Side-chain substitutions in a minibinder against a DsrE/DsrF-like protein

The target is a DsrE/DsrF-like family protein from Picrophilus torridus. Its site is a largely hydrophobic surface where helix and strand residues meet, bordered by polar and charged side chains. All structures and binding effects described here are computed rather than measured.

Target sequence: MDRLLIIIVSGDKERAMLGMNFAMHTTIDTKLVLFGPSENLVTEDDDARNMASKLIENGIITTACINYVKDKPAESKLREMRIVLEPVGKIISDYIKDGYVPVTF

Starting design, an 87-residue minibinder: NKKISKSEKKFFQQMFEVFEEQFQQMGGVDPDAKPALEELKDFVDNANSAEQFAKAMNMMAYFMIRIFRELRRRRGRRKKKKKKKKS

Here is the predicted structure of the unmutated complex.
Amino acid sequence: MDRLLIIIVSGDKERAMLGMNFAMHTTIDTKLVLFGPSENLVTEDDDARNMASKLIENGIITTACINYVKDKPAESKLREMRIVLEPVGKIISDYIKDGYVPVTF
Amino acid sequence: NKKISKSEKKFFQQMFEVFEEQFQQMGGVDPDAKPALEELKDFVDNANSAEQFAKAMNMMAYFMIRIFRELRRRRGRRKKKKKKKKS
């Protein structure tokens, strides 16, 4: 089974949007995890938030890293978007065990 | 079969560059991947239509999956060898 895990780290809008657009348009079974500056970007930038909301609606984004946003404004905003916050090491390890191949943006 | 815009082509080329960064790191572990990466780059550079770029996205994904699985297979063999020598 061919499965991708896209990990968006970058807070650079152009780079983060590359990864999110890949996830939106690929025909391969794909999940996307937010980790690091991208977690702030999707709560602060209208275009990034709108794309992330579409990916959440499609079940492509379900999780993001708790450790980066804990006790910051982004934590509550990500939870309001219905993202589950967990340690990213566990998130990524679980996906790899399920056959997902990671690609980082 | 519509042609893509100049900005859309630039966007897809930038997407390939991200995959290329990770291929190069893994290519140091699997040198046999280099010719296949060059074929993928040529396909991306010459693609002109939405259909060709959809194919390019799948080729990027399948190539990354192949290389990542080969890397894990090689690491698994190395760990078994070290385990036997250490006992």
């Amino acid at each position: 089974m061919d499965r991708l895990l896209i990990i968006i780290v970058s807070g650079d809008k152009e780079r983060a949007m590359l990864g999110m657009n890949f996830a939106m348009h690929t025909t391969i079974d794909t999940k996307l995890v937010l980790f690091g500056p991208s977690e702030n970007l999707v709560t602060e930038d209208d275009d990034a938030r709108n794309m992330a909301s579409k990916l959440i609606e499609n079940g492509i984004i379900t999780t993001a890293c708790i450790n980066y946003v804990k006790d910051k404004p982004a934590e509550s905003k990500l939870r309001e978007m219905r993202i589950v916050l967990e340690p990213v090491g566990k998130i990524i390890s679980d996906y790899i065990k399920d056959g997902y191949v990671p690609v980082t943006f | 079969n519509k042609k893509i815009s100049k900005s859309e082509k630039k966007f897809f080329q930038q997407m390939f560059e991200v995959f290329e960064e990770q291929f190069q790191q893994m290519g140091g572990v699997d040198p046999d991947a280099k010719p296949a990466l060059e074929e993928l780059k040529d396909f991306v550079d010459n693609a002109n239509s939405a259909e060709q770029f959809a194919k390019a996205m799948n080729m990027m994904a399948y190539f990354m999956i192949r290389i990542f699985r080969e890397l894990r297979r090689r690491r698994g063999r190395r760990k078994k060898k070290k385990k036997k020598k250490k006992s």

The binder's first helix lies against target L18, F22, V103 and F105, with target E14 and R15 at the rim. Its third helix shares target F22 and V103 and extends over target H25 to I28, D2, L4 and V101.

The first candidate combines Q14→R and A61→E. Binder Q14 hydrogen-bonds to target E14 and touches L18, while binder A61 sits against target L4, F22 and I28. When these substitutions enter the starting design, predicted binding is greatly weakened. No reliable pose emerges. A larger, charged residue plausibly suits the hydrophobic surroundings of position 61 poorly, although its effect is not isolated.

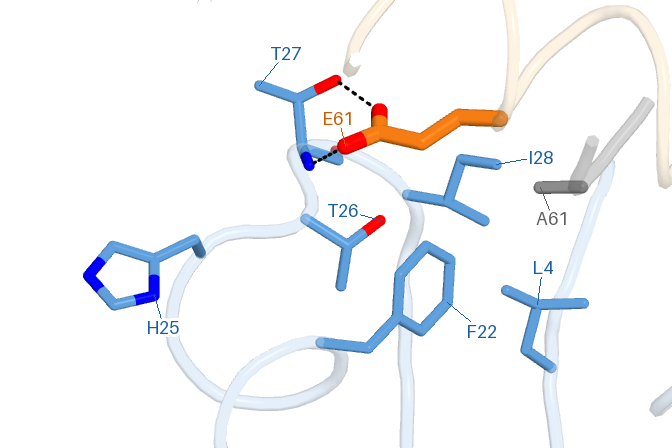
A61→E, with the old side chain in gray, the new in orange, and target residues including L4, F22 and I28 in blue. In every panel, a dashed line is a polar contact in that particular model; the text follows the consensus of the predictions, so the two can differ.

The next candidate pairs F11→L with I65→W. Binder F11 rests on target L18 and N21, and binder I65 on target D2, L4 and V101. Our calculations indicate that the pair strongly disfavors complex formation. The binder cannot be placed with confidence; leucine may cover too little surface, or tryptophan may crowd its neighbors.

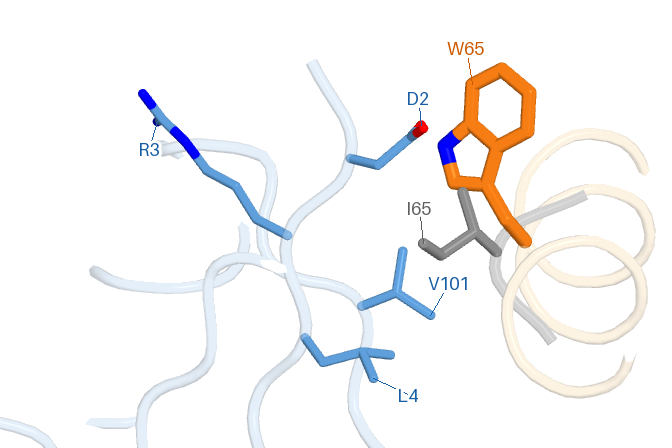
I65→W laid onto the earlier pose, near target D2, L4 and V101.

F11→L is then combined with F19→L, which replaces a binder ring contacting target F22, V103 and F105. Predicted affinity for the target worsens. The pose is uncertain, but two smaller side chains would probably fill the hydrophobic interface less completely.

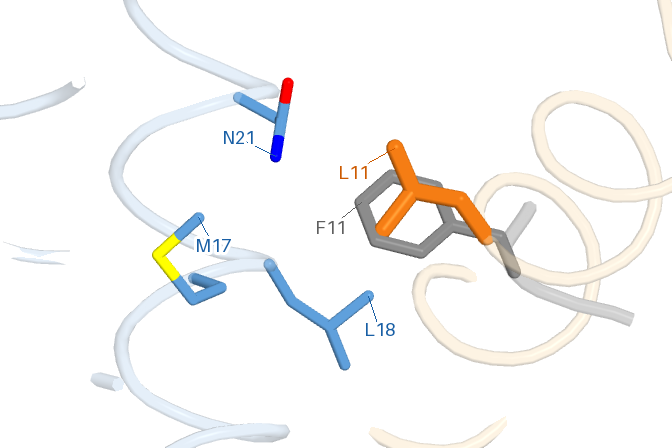
F11→L beside target M17, L18 and N21.

Q14→D and Y62→R alter the binder's partner for target E14 and a tyrosine lying against target D2 and I28. After these substitutions, predicted affinity holds, and the starting design remains the running best. Binder D14 still touches target L18 but loses the hydrogen bond, binder R62 forms a salt bridge with target D2, and binder N58 gains a bond to the target T27 backbone. These changes may offset one another.

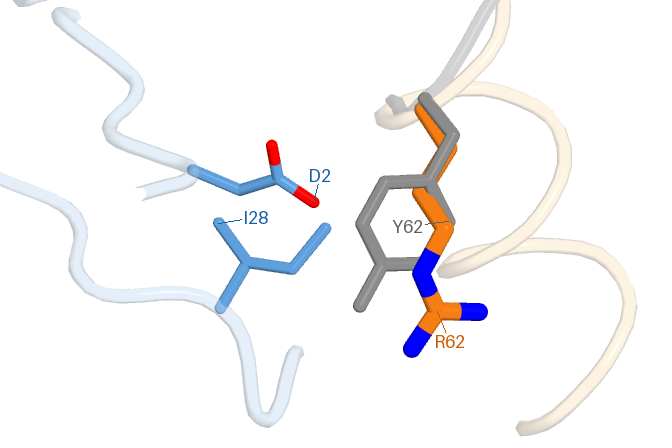
Y62→R beside target D2 and I28.

Q22→N shortens a binder residue that touches target V103 and T104 and bonds to the latter's backbone, while M57→V shortens one lying on target F22, H25 and T26. When both are introduced, modelled binding improves, and this candidate becomes the running best. Binder N22 keeps the backbone bond, and V57 keeps methionine's partners. Binder N58 gains a bond to the target T27 backbone, and binder I65 reaches target I28. Shorter side chains may preserve the fit with less flexibility to lose on binding.

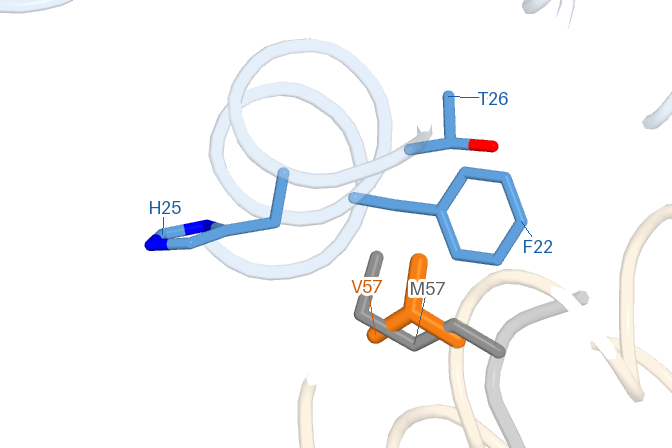
M57→V beside target F22, H25 and T26.

F11→P, E21→L and V57→L follow. Binder F11 now touches target M17, L18 and N21, binder E21 forms a salt bridge with target R15, and binder V57 meets target F22, H25 and T26. The calculations indicate that this set strongly disfavors association. No dependable pose is found. Proline may distort the first helix, and leucine at position 21 cannot maintain an ion pair.

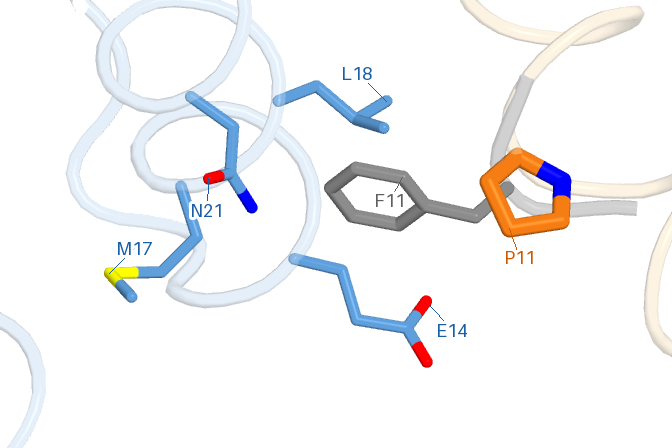
F11→P beside target E14, M17, L18 and N21.

A54→Y, N58→D and F68→W all fall in the third helix. Binder A54 has no steady contact, binder N58 hydrogen-bonds to target T26 and T27, and binder F68 lies on target V101 and P102. Computed affinity improves, and all three are carried forward. Binder Y54 reaches target H25, D58 retains the hydrogen bonds while packing against target T27, and W68 keeps the old ring's partners. Broader coverage of the site's edges is a plausible explanation, though no single substitution can be credited.

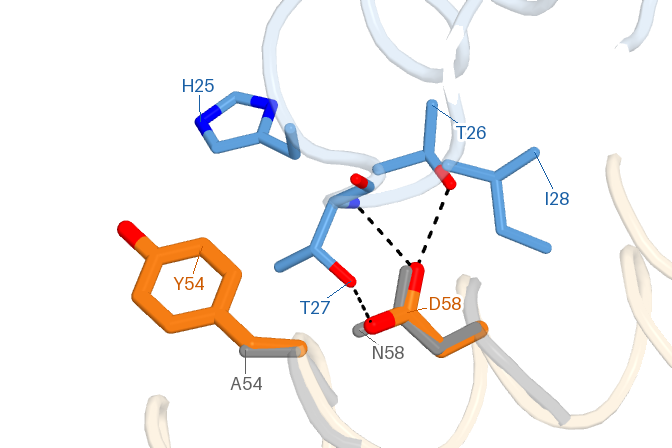
N58→D and A54→Y beside target H25, T26, T27 and I28.

Another candidate joins Q14→D, opposite target E14, with M15→L and R69→H. Binder M15 contacts target L18 and F22, and binder R69 pairs with target D2 and bonds to the target M1 backbone. As a result of these substitutions, predicted affinity decreases. Binder L15 adds target F105, H69 touches target V101, and Y54 bonds to target H25. These gains apparently fail to repay the lost polar interactions at positions 14 and 69 and the lost packing on target M17 and T26.

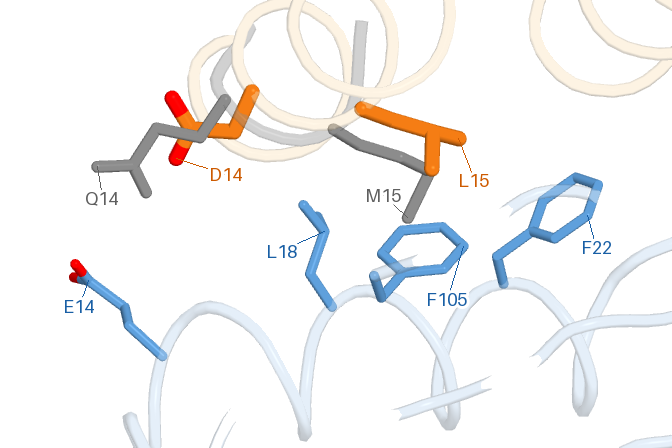
M15→L and Q14→D beside target E14, L18, F22 and F105.

M15→Y and N22→I replace the methionine on target L18 and F22 and the asparagine that touches target V103 and bonds to the T104 backbone. When they enter the running best, binding is predicted to weaken sharply. Without a trustworthy pose the cause is uncertain, but tyrosine may be too bulky, and an isoleucine side chain cannot hydrogen-bond.

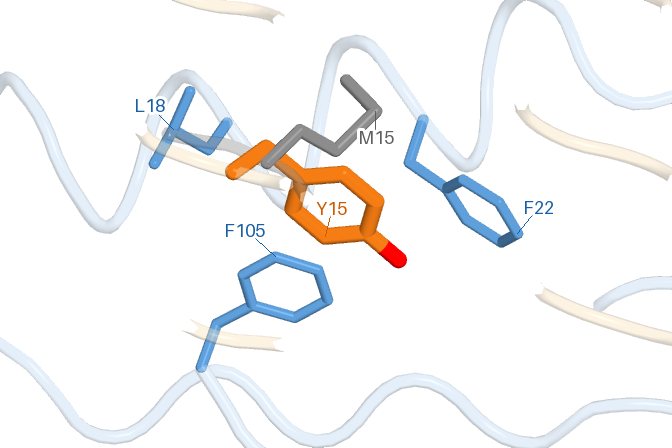
M15→Y laid onto the earlier pose, near target L18, F22 and F105.

Q14→N, Y62→D and R72→D change binder residues that respectively meet target E14 and L18, lie on target D2 and I28, and graze target I96. Our calculations indicate that they strongly disfavor complex formation. None of the new residues holds a steady contact, and binder R69 loses its bond to target M1. Repulsion between binder D62 and target D2 may contribute, consistent with the earlier tolerance of arginine there.

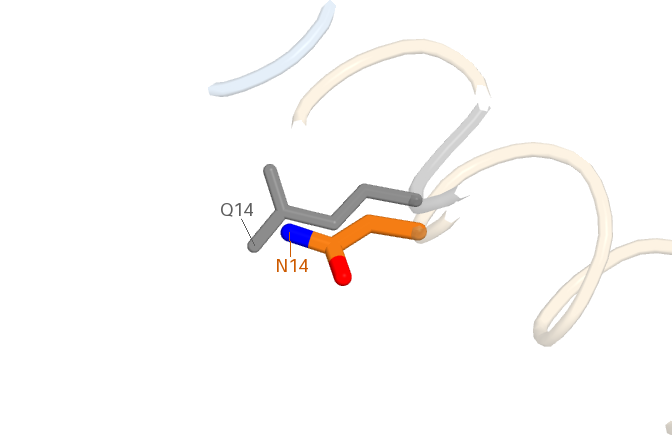
Q14→N with the old binder laid onto the new pose and no target residue close enough to draw.

E21→R reverses the charge facing target R15, and I65→V trims the side chain on target D2, L4 and V101. Predicted affinity worsens greatly. The pose is unresolved, but likely liabilities are the replacement of a salt bridge by like charges and looser packing at position 65.

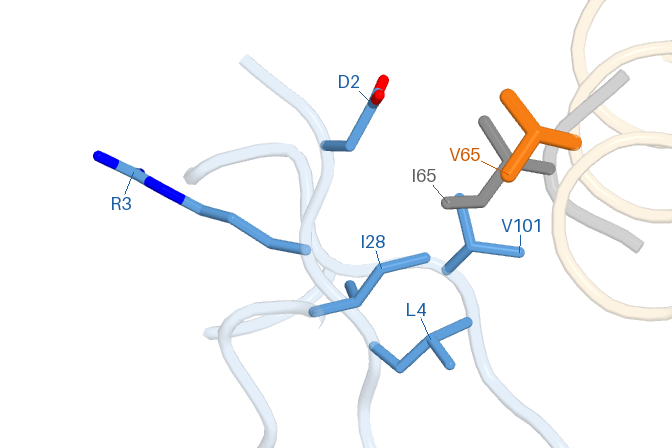
I65→V laid onto the earlier pose, near target D2, L4, I28 and V101.

N1→S and K2→L, in the binder's opening loop, accompany L71→Y in its third helix; none of the original residues steadily touches the target. As a result of these substitutions, computed affinity increases, giving a new running best. The new residues also lack steady contacts, and binder M64 loses target V101, so the contacts do not explain the gain.

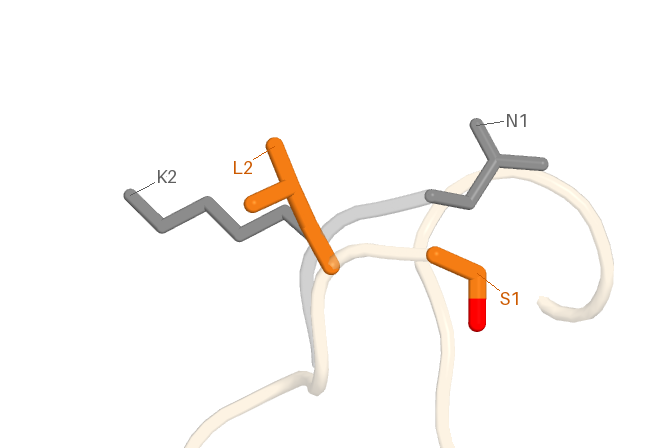
N1→S and K2→L, with no target residue close enough to draw.

N22→D, A61→S and Y62→F affect the binder's bond to the target T104 backbone, its contact with target F22, and its packing on target D2 and I28, respectively. When they are introduced, modelled binding is much weaker. No convincing pose remains. Aspartate lacks asparagine's hydrogen-bond donor, and serine brings polarity to a hydrophobic spot; either could matter, as could the lost tyrosine hydroxyl.

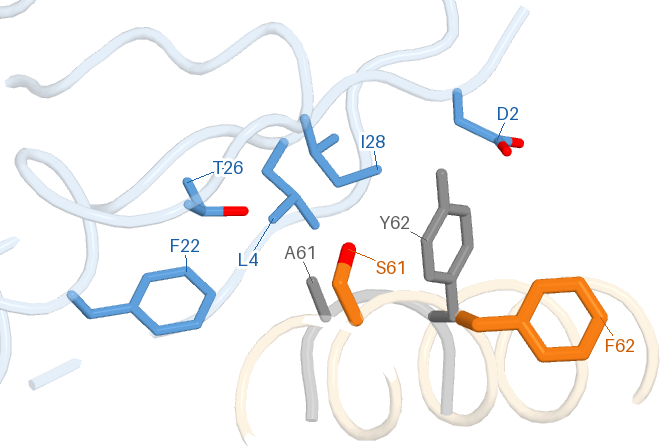
A61→S and Y62→F laid onto the earlier pose, near target D2, L4, F22 and I28.

M15→L returns alongside E51→D. Binder M15 now touches target L18, N21 and F22, whereas binder E51 has no steady partner. The calculations indicate that the pair disfavors association. Binder L15 contacts target F22 and F105, and binder F11 loses target M17. Branched leucine may seat the helix less well than flexible methionine.

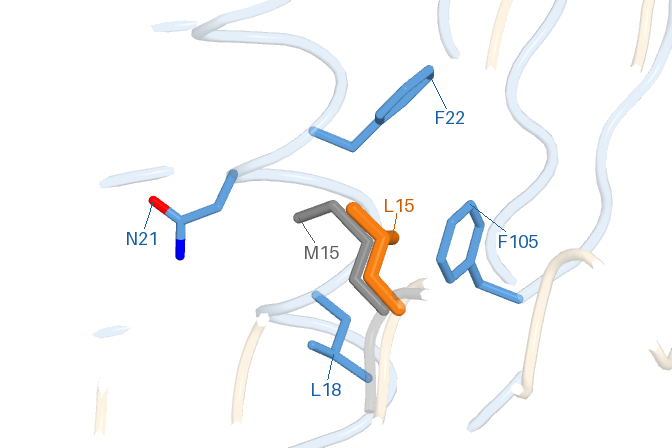
M15→L beside target L18, N21, F22 and F105.

The same M15→L is combined with F19→L, which removes the ring on target F22 and V103. Expected affinity worsens. Binder L15 shifts as before, L19 only brushes target V103, and F11 again loses target M17. A new salt bridge between binder K10 and target E14 appears insufficient to compensate for the thinner packing.

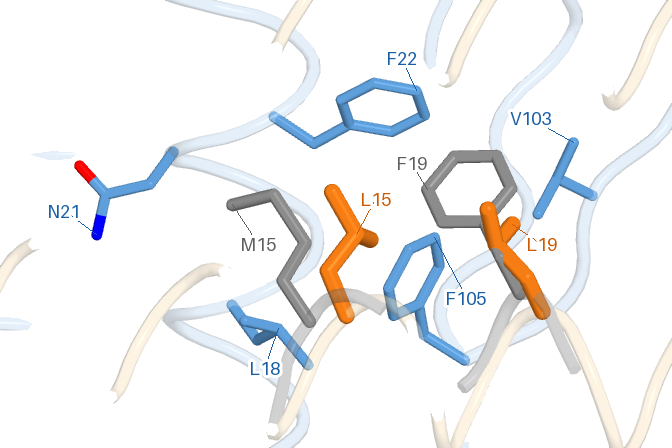
M15→L and F19→L beside target L18, F22, V103 and F105.

Q14→D, F23→A and K85→P alter a binder glutamine now touching only target L18 and two residues without steady contacts. With these substitutions, predicted affinity holds, and the running best is unchanged. Binder D14 still meets target L18, binder F19 gains target F105, and binder M15 loses target N21, suggesting a minor rearrangement with little net effect.

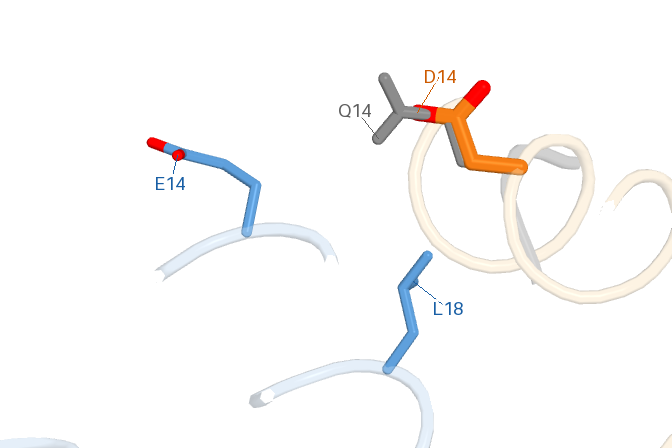
Q14→D beside target E14 and L18.

The best design overall carries N1→S, K2→L, Q22→N, A54→Y, M57→V, N58→D, F68→W and L71→Y, and is predicted to bind far better than the starting design, with a confidently modelled interface.

Final sequence: SLKISKSEKKFFQQMFEVFEENFQQMGGVDPDAKPALEELKDFVDNANSAEQFYKAVDMMAYFMIRIWREYRRRRGRRKKKKKKKKS

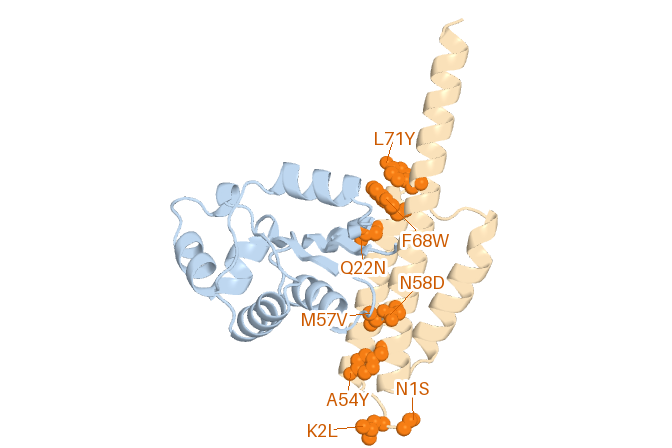
The final complex, with the target in pale blue, the binder in pale orange, and side chains that differ from the start as orange spheres.

The predictions favor a binder that covers target L18, F22, V103 and F105 with hydrophobic side chains: aromatic F11 and F19, flexible M15, and V18. On the binder's third helix they favor compact V57, small nonpolar A61 and medium-sized I65, flanked by Y54 on target H25 and W68 on target I96, V101 and P102. The preferred polar pairings are binder E21 with target R15, binder R69 with target D2, binder N22 with the target T104 backbone, and binder D58 with target T26 and T27. Binder position 14 appears more permissive, at least toward aspartate.

Because the substitutions come in groups, individual preferences remain inferences. With that qualification, the predictions argue against leucine at binder positions 11, 15 and 19, proline at 11, bulky rings at 15 or 65, polarity at 61, loss of the amide at 22, and like charges facing target D2 or R15.